Side-chain changes in a minibinder for YgiN

The target is the quinol monooxygenase YgiN from the Rhizobium/Agrobacterium group.

Target sequence: MIEAIFAFRAKPGKEDQLREATLAIVEPTRSEEGCIQFVVLEDTDAPGTFFIRETWRDQAALDAHFAQPYLQELVEIHKQILAEPLKQHTLKVYA

Starting binder sequence: SEREERIAAAIFLQLEFIREWLIEQGMNPDFGDLVEAFEDFLATFSEVYPELYERVLREFAAQ

Backbone model:
Amino acid sequence: MIEAIFAFRAKPGKEDQLREATLAIVEPTRSEEGCIQFVVLEDTDAPGTFFIRETWRDQAALDAHFAQPYLQELVEIHKQILAEPLKQHTLKVYA
Amino acid sequence: SEREERIAAAIFLQLEFIREWLIEQGMNPDFGDLVEAFEDFLATFSEVYPELYERVLREFAAQ
Repeated sequence: MIEAIFAFRAKPGKEDQLREATLAIVEPTRSEEGCIQFVVLEDTDAPGTFFIRETWRDQAALDAHFAQPYLQELVEIHKQILAEPLKQHTLKVYA
Repeated sequence: SEREERIAAAIFLQLEFIREWLIEQGMNPDFGDLVEAFEDFLATFSEVYPELYERVLREFAAQ
């Protein structure tokens, strides 16, 4: 299993746009065969800073997710509204 | 296959994003800077698609 958190932050003034774009991919992502968990989180002390907690069956499932047309469309949006590239944290689960 | 070409396109798009971002930070990134940053921000696709990943890196470098 692949356990990951994806972290990203909107440019100033783009917080609502990023939130809407991120929420729009929740249902299609959760419908992907290899998706086990997909949870969108926003830092309450820093509006526009998001984390996505994800669990995928394997690396092939995660790679296929990045190749989805709706994800590729989202990356074009990210180029306009993210303060920096999306950061992947691949994780070990202790508890 | 079409899935493989979509994965190749995803890698290429992320490399473009990273190059643009490094330039915005005031850098003049070379290809090694781009690959290093790509692997720092995103997991590699190399374990499942090693030949496709190498092909895409070559295509990107040839620009």

All structures and outcomes here are computed predictions, and none rests on a measurement.

Problem 1. What does F41D+F45W do to the starting binder?

Solution. Predicted binding is weaker, and the mutant cannot be placed reliably on the target. Originally, binder Phe41 rests against target Pro85 and Lys87 and forms a backbone-to-backbone hydrogen bond with target Gln88, while binder Phe45 meets target Phe66. Aspartate puts charge into a nonpolar contact and tryptophan needs extra room, so either could be responsible. The start remains the running best.

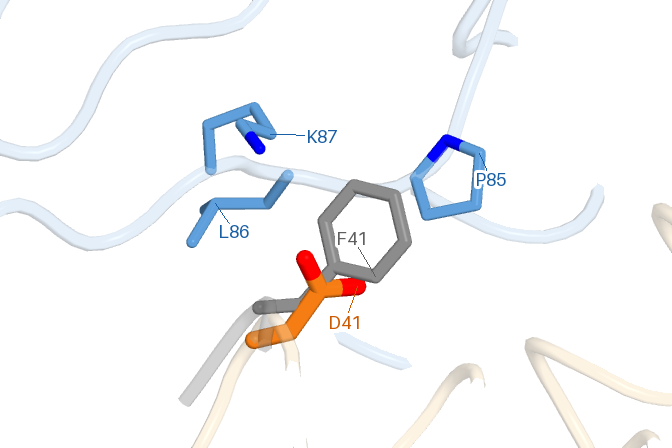
F41D beside target Pro85, Leu86 and Lys87, with the old side chain gray, the new one orange and target residues blue. These views use one predicted model apiece and draw its polar contacts as dashes; the description keeps to bonds found in a majority of the models.

Problem 2. How does F17L, in the binder's first helix, compare with the start?

Solution. Predicted affinity falls. Binder Phe17 lies against target His78, Lys79, Leu82 and Pro85, whereas the leucine mutant has no dependable binding mode. Leucine is also hydrophobic, which suggests that this site values the flat shape or reach of a ring.

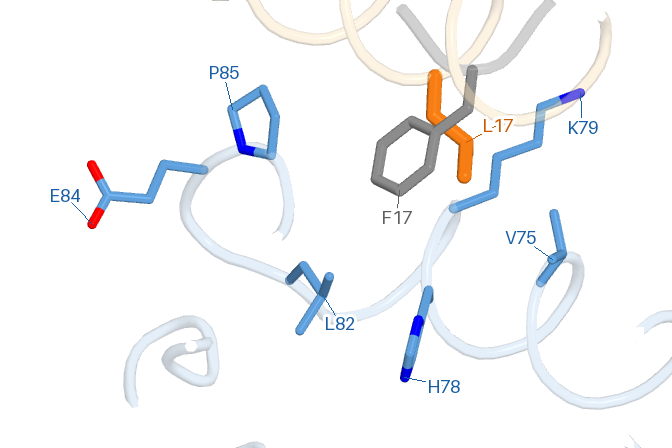
F17L among target His78, Lys79, Leu82 and Pro85.

Problem 3. What follows from R3M+F17R?

Solution. The mutant is predicted to bind more weakly, and its placement is uncertain. Methionine cannot supply the hydrogen bond that binder Arg3 gives the backbone of target Ala60. Arginine at binder position 17 would bring positive charge near target Lys79. Both are plausible costs, and neither change is kept.

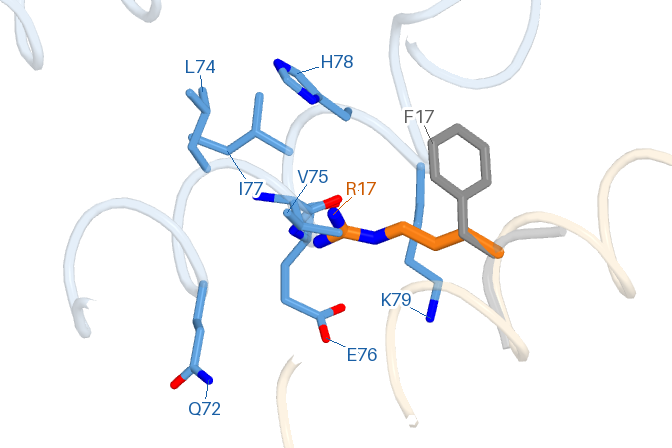
F17R overlaid on the earlier pose, with target Val75, Glu76, His78 and Lys79.

Problem 4. What is the effect of A43P, just after the binder's second helix?

Solution. Predicted binding is stronger. Binder Ala43 has no lasting contact with the target, but proline sits against target Gln88. Its ring also restricts the backbone, which may hold the loop in a suitable shape. This mutant becomes the running best.

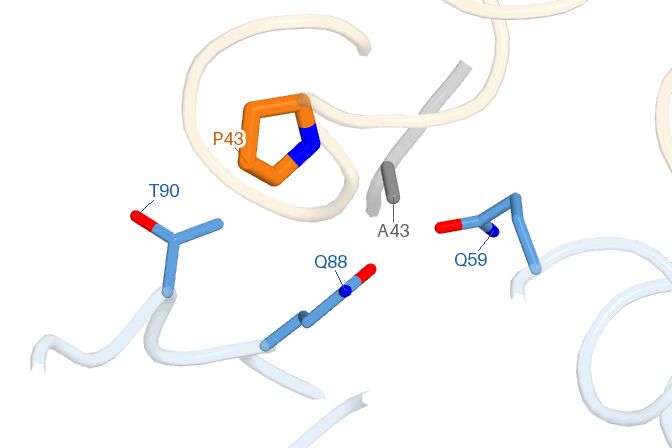
A43P near target Gln59, Gln88 and Thr90.

Problem 5. How does the new running best respond to F17Q+P43T?

Solution. Predicted affinity falls sharply, and no trustworthy complex emerges. The binder gives up both the aromatic ring beside target Leu82 and Pro85 and the proline against target Gln88. Polar glutamine probably covers the former patch poorly, while threonine may loosen the loop.

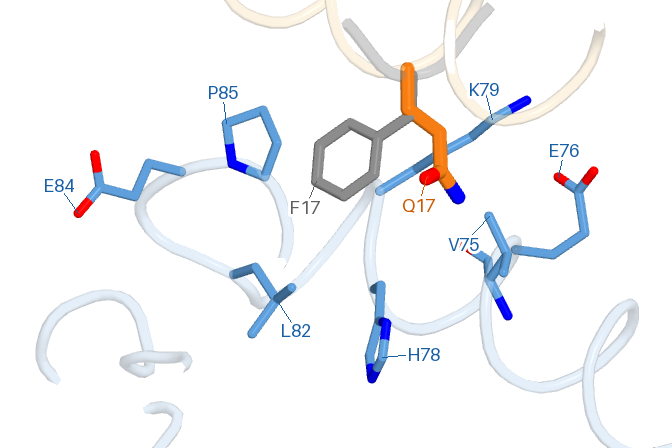
F17Q superimposed on the earlier pose, with target His78, Lys79, Leu82 and Pro85.

Problem 6. What happens with E16Q+F17E, which shifts a negative charge along the first helix?

Solution. Predicted binding is much weaker, with no settled placement. In the running best, binder Glu16 forms a salt bridge with target Lys79, though it also lies near the similarly charged target Glu76. Glutamine would remove attraction and repulsion alike. Glutamate at binder position 17 is probably costly to strip of water in a largely nonpolar site.

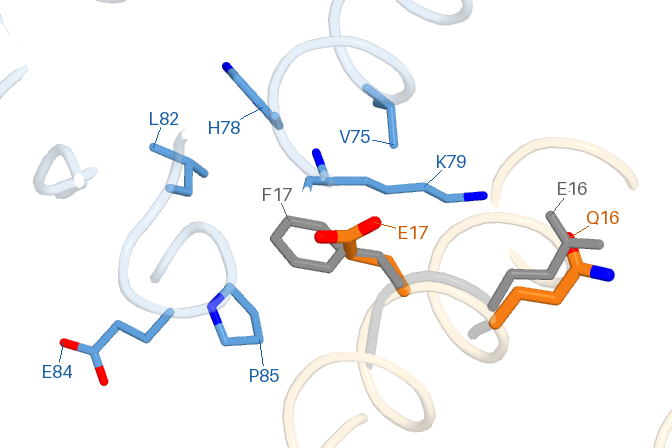
E16Q+F17E laid onto the earlier pose, with target His78, Lys79, Leu82 and Glu84.

Problem 7. How does L13A+L42N fare?

Solution. There is a large fall in predicted affinity, and the binding mode becomes unclear. Binder Leu13 leans on target Gln72 and Val75, while binder Leu42 only grazes target Phe6, Leu86 and Gln88. Both changes remove hydrophobic surface, and this mutant alone cannot show which matters more.

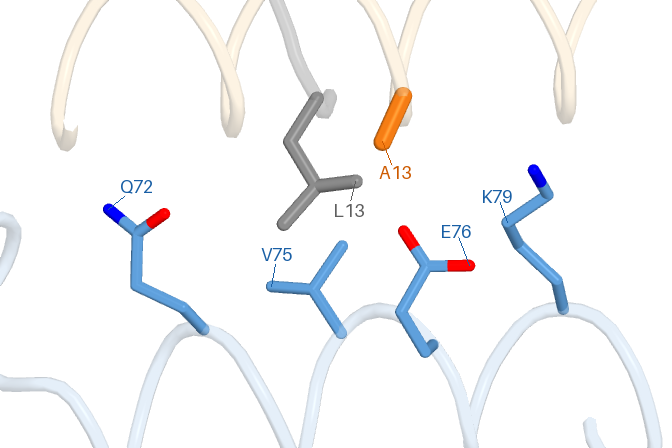
L13A facing target Gln72, Val75, Glu76 and Lys79.

Problem 8. What does W21Y+T44N do?

Solution. It weakens predicted binding. Binder Trp21 covers target Glu84 and Pro85 and donates a hydrogen bond to the backbone of target Ala83. Tyrosine keeps the packing but loses the bond. In the binder's loop, Asn44 fails to reproduce the hydrogen bond from Thr44 to target Gln88, and binder Pro43 loses contact with that residue too. Both replacements can form hydrogen bonds, so exact geometry seems to matter.

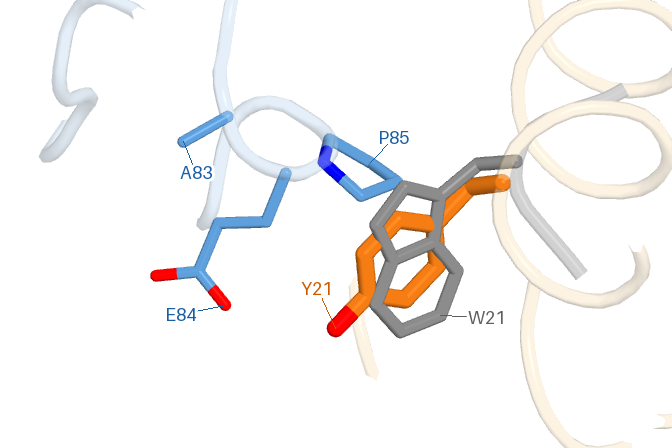
W21Y beside target Ala83, Glu84 and Pro85.

Problem 9. What is the outcome of R3Y+F41E?

Solution. Predicted affinity falls steeply, leaving no credible docked arrangement. Binder Arg3 only brushes target Ala60 in the running best, whereas binder Phe41 is seated on target Pro85 and Lys87. Replacing that ring with an acid is the likelier cause, despite the nearby lysine, although the changes are not separated.

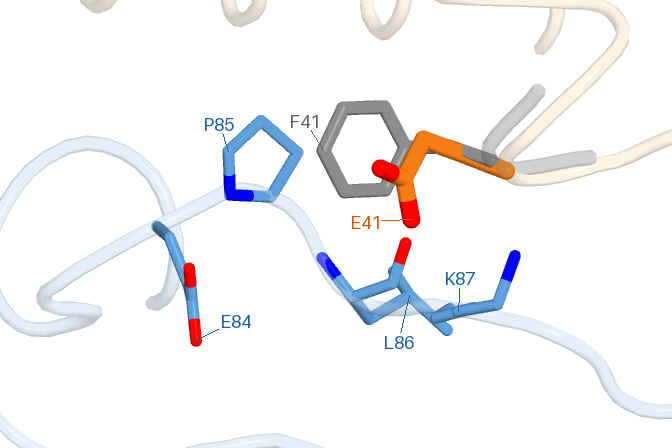
F41E next to target Glu84, Pro85, Leu86 and Lys87.

Problem 10. What about F41H on its own?

Solution. Predicted binding is essentially unchanged. Binder His41 preserves the packing against target Pro85 and Lys87 and the backbone bond to target Gln88, though binder Thr44 loses its hydrogen bond there. A more polar flat ring apparently serves about as well. The running best keeps Phe41.

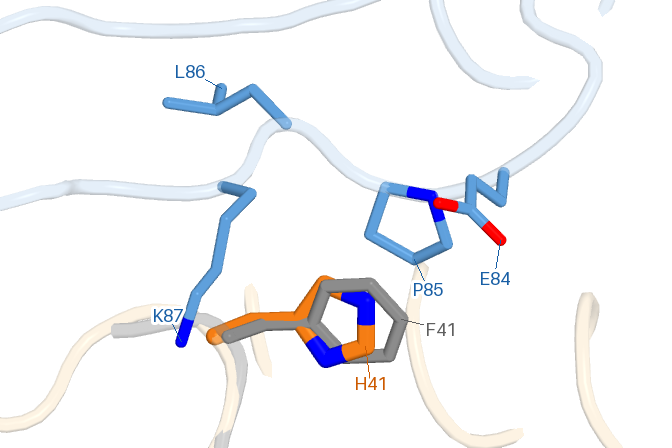
F41H next to target Glu84, Pro85, Leu86 and Lys87.

Problem 11. What results from R6G+L13A, both in the first helix?

Solution. Predicted affinity rises. Binder Arg6 only skims target Ala67 and Gln72, whereas Gly6 hydrogen-bonds to that glutamine through its backbone. Binder Ala13 gives up target Gln72 but retains Val75, and binder Arg3 gains contact with target Asp63. Smaller side chains may let the helix settle more snugly.

Since L13A is tolerated here, L42N looks the likelier cause of the loss in Problem 7. R6G and L13A join A43P in the running best.

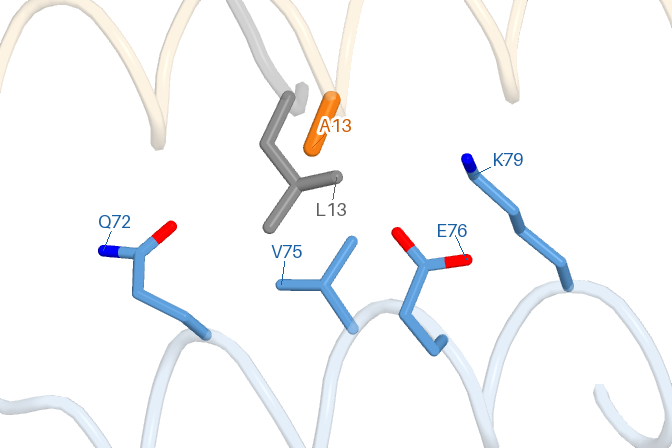
L13A opposite target Gln72, Val75, Glu76 and Lys79.

Problem 12. How does A9V+F45H compare with this running best?

Solution. Predicted binding is far weaker. Binder position 9 makes only glancing contact with target Gln72 as either alanine or valine. Binder His45, however, loses the hold that Phe45 has on target Phe66, and binder Arg3 and Ala13 slip off target Asp63 and Val75, respectively. The contacts suggest that position 45 needs a nonpolar ring, though valine may contribute to the loss.

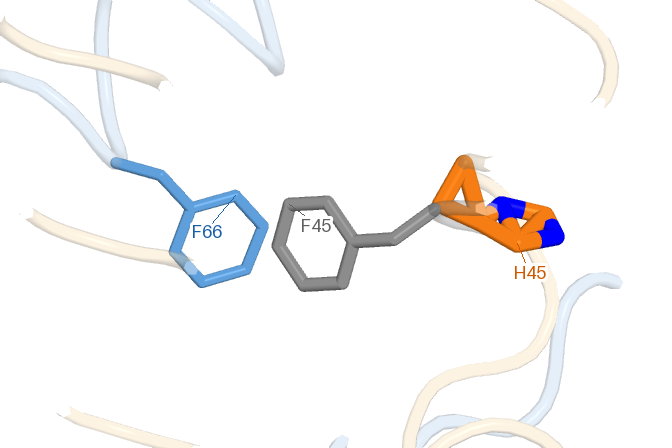
F45H with target Phe66.

Problem 13. What is the effect of W21R?

Solution. Predicted affinity falls a long way, and the binder's position becomes uncertain. Arginine could in principle donate a hydrogen bond to the backbone of target Ala83, as binder Trp21 does. Its flexible, charged chain is probably a poor substitute for the broad ring lying over target Glu84 and Pro85.

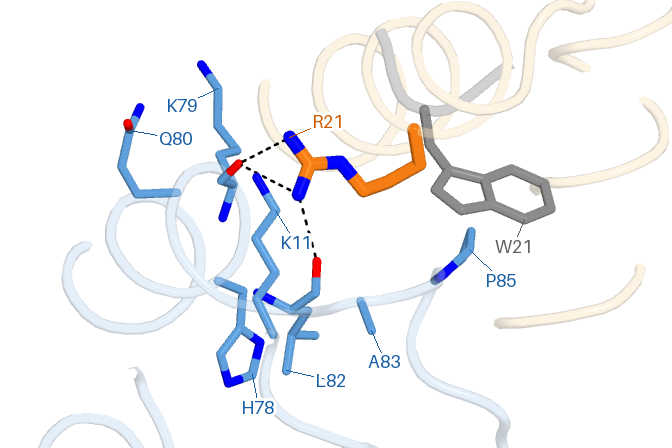
W21R amid target Lys11, Lys79, Ala83 and Pro85.

Problem 14. What does D40T+F41I do at the end of the second helix?

Solution. The mutant is predicted to bind much more weakly and has no reliable fit. In the running best, the backbones of binder Asp40 and Phe41 hydrogen-bond to target Lys87 and Gln88, respectively, along a strand. Threonine and isoleucine both branch close to the backbone and may distort this pairing. Isoleucine also lacks a flat face for target Pro85.

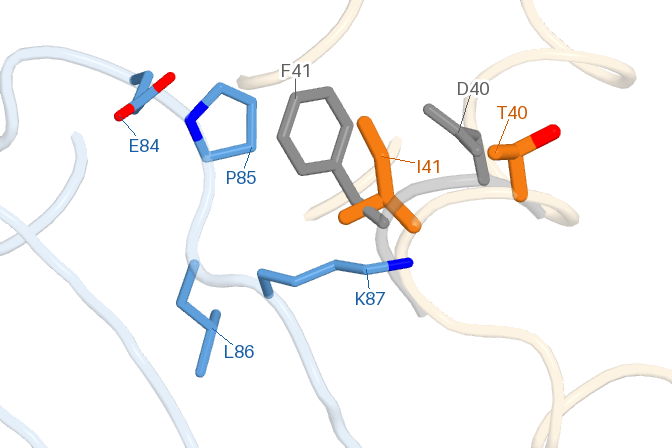
D40T+F41I along target Glu84, Pro85, Leu86 and Lys87.

Problem 15. What happens with A10L+F17H?

Solution. Predicted binding is much stronger. Binder Ala10 hardly reaches target Phe66 and Gln72, but leucine nestles against target Phe66 and Leu71. Binder His17 keeps target His78, Lys79 and Leu82 while releasing Pro85. Binder Ile7 also gains target Phe66 and Ala67, and binder Ala9 settles against target Gln72.

Leucine filling a hydrophobic gap is a plausible explanation, with histidine preserving a ring at position 17, but neither change is tested alone. Both enter the running best.

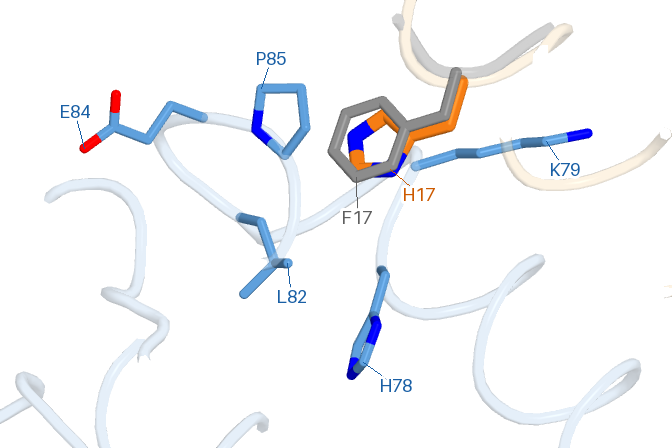
F17H among target His78, Lys79, Leu82 and Pro85.

Problem 16. How does E24D+L42I fare against that design?

Solution. Predicted affinity falls. Binder Glu24 forms a salt bridge with target Lys11, which the shorter aspartate apparently cannot reach. Binder Ile42 stays lightly in touch with target Leu86 and Gln88 but leaves Phe6, and binder Thr44 loses its backbone hydrogen bond to target Gln88. Either the missing salt bridge or a shifted loop could account for this.

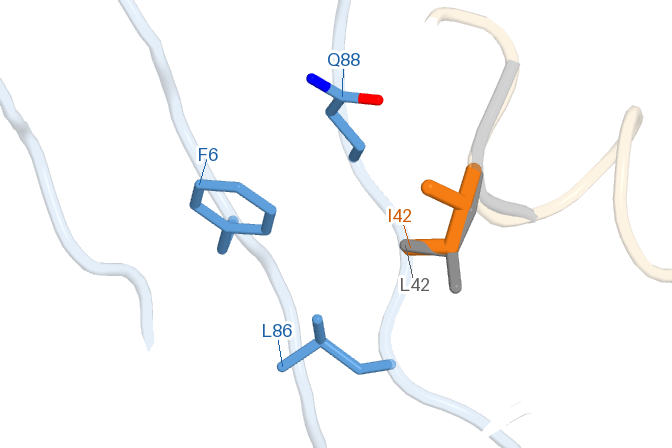
L42I near target Phe6, Leu86 and Gln88.

Problem 17. What follows from I7F, in the first helix?

Solution. Predicted binding weakens greatly. Binder Ile7 fits against target Asp63, Phe66 and Ala67, and phenylalanine retains only Phe66. Binder Ala9 also loses target Gln72, and binder Tyr49 loses target Phe66. The larger ring probably crowds a closely fitted site and displaces its neighbors.

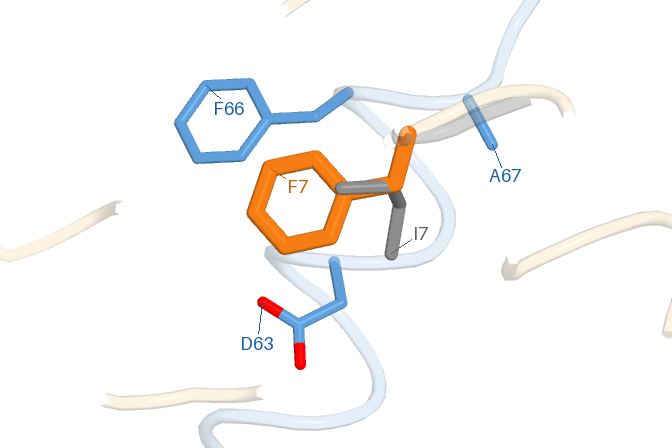
I7F facing target Asp63, Phe66 and Ala67.

Problem 18. What does L42R do in the binder's loop?

Solution. Predicted affinity falls. Binder Arg42 replaces leucine's faint contacts with a hydrogen bond to target Gln88. Binder Gln14 gains a bond to the backbone of target Leu86, and binder His17 and Thr44 pick up target Pro85 and Thr90, respectively. However, binder Arg3 loses its bond to target Ala60, and binder Ile7 leaves target Phe66 and Ala67. The binder seems to tilt toward the target's strand at the expense of more valuable helix contacts.

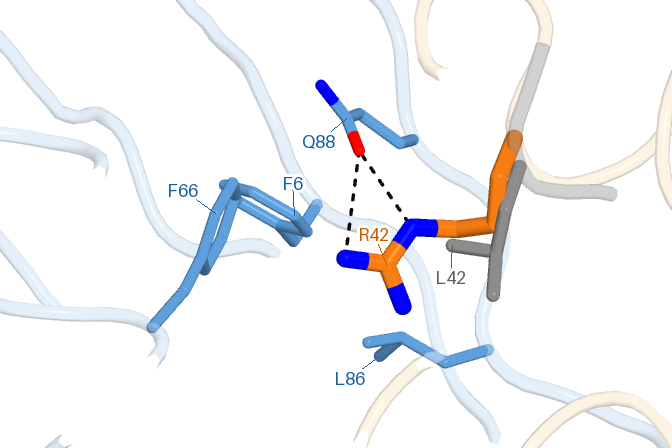
L42R with target Phe6, Phe66, Leu86 and Gln88.

Problem 19. What is the outcome of Y49F?

Solution. Predicted binding is weaker. Binder Tyr49, in the loop, hydrogen-bonds to target Gln59 and Asp63 and lies against target Asp63 and Phe66. Phenylalanine keeps only the packing with Asp63, and the backbone bond from binder Thr44 to target Gln88 also disappears. The hydroxyl group appears to anchor the ring and perhaps the loop around it.

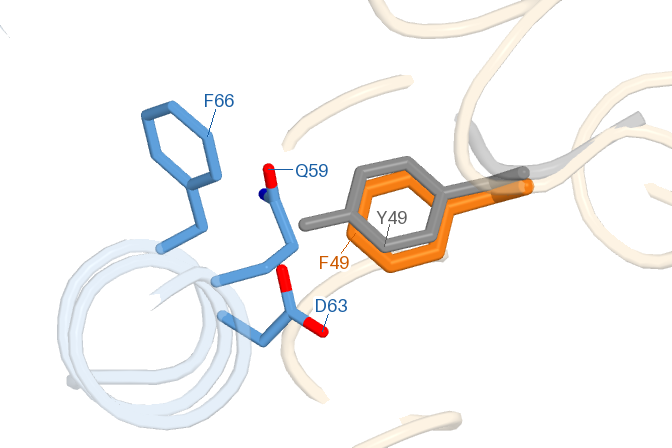
Y49F beside target Gln59, Asp63 and Phe66.

The best design overall is the mutant from Problem 15. It carries R6G+A10L+L13A+F17H+A43P, and its predicted binding is far stronger than that of the start.

Final binder sequence: SEREEGIAALIFAQLEHIREWLIEQGMNPDFGDLVEAFEDFLPTFSEVYPELYERVLREFAAQ

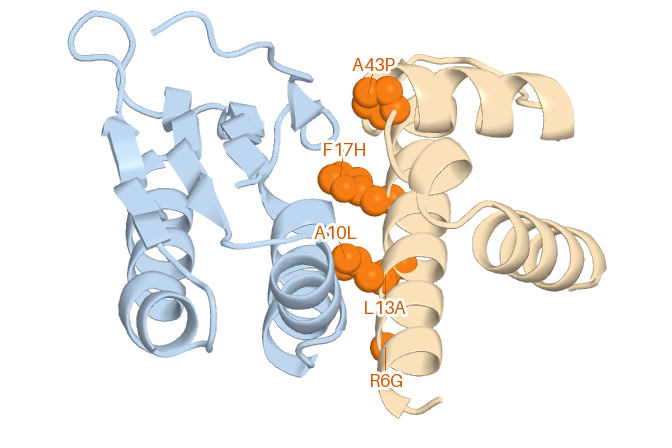
The whole final complex, with the target pale blue, the binder pale orange and side chains that differ from the start as orange spheres.

Along the binder's first helix, the predictions favor closely fitted aliphatic side chains, Ile7 and Leu10, around target Phe66, together with small residues at positions 6 and 13. Binder position 17 appears to need a flat ring, phenylalanine or histidine, against target His78, Lys79 and Leu82. Binder Trp21 combines packing over target Pro85 with a hydrogen bond to the target backbone, and binder Glu16 and Glu24 supply salt bridges to target Lys79 and Lys11.

Further along the binder, the predictions favor phenylalanine or histidine at position 41, with the backbone paired to the target strand at Lys87 and Gln88. The binder's loop does best with Leu42, a rigid Pro43, a hydrogen-bonding Thr44, a nonpolar Phe45 against target Phe66, and the hydroxyl of Tyr49 toward target Gln59 and Asp63.

The predictions disfavor nonaromatic residues at binder positions 17, 21 and 41, a bulky ring at 7, and polar or charged residues at 42. They also caution against seemingly conservative changes that remove a hydrogen bond or salt bridge, and against new contacts won by loosening the fit around target Phe66.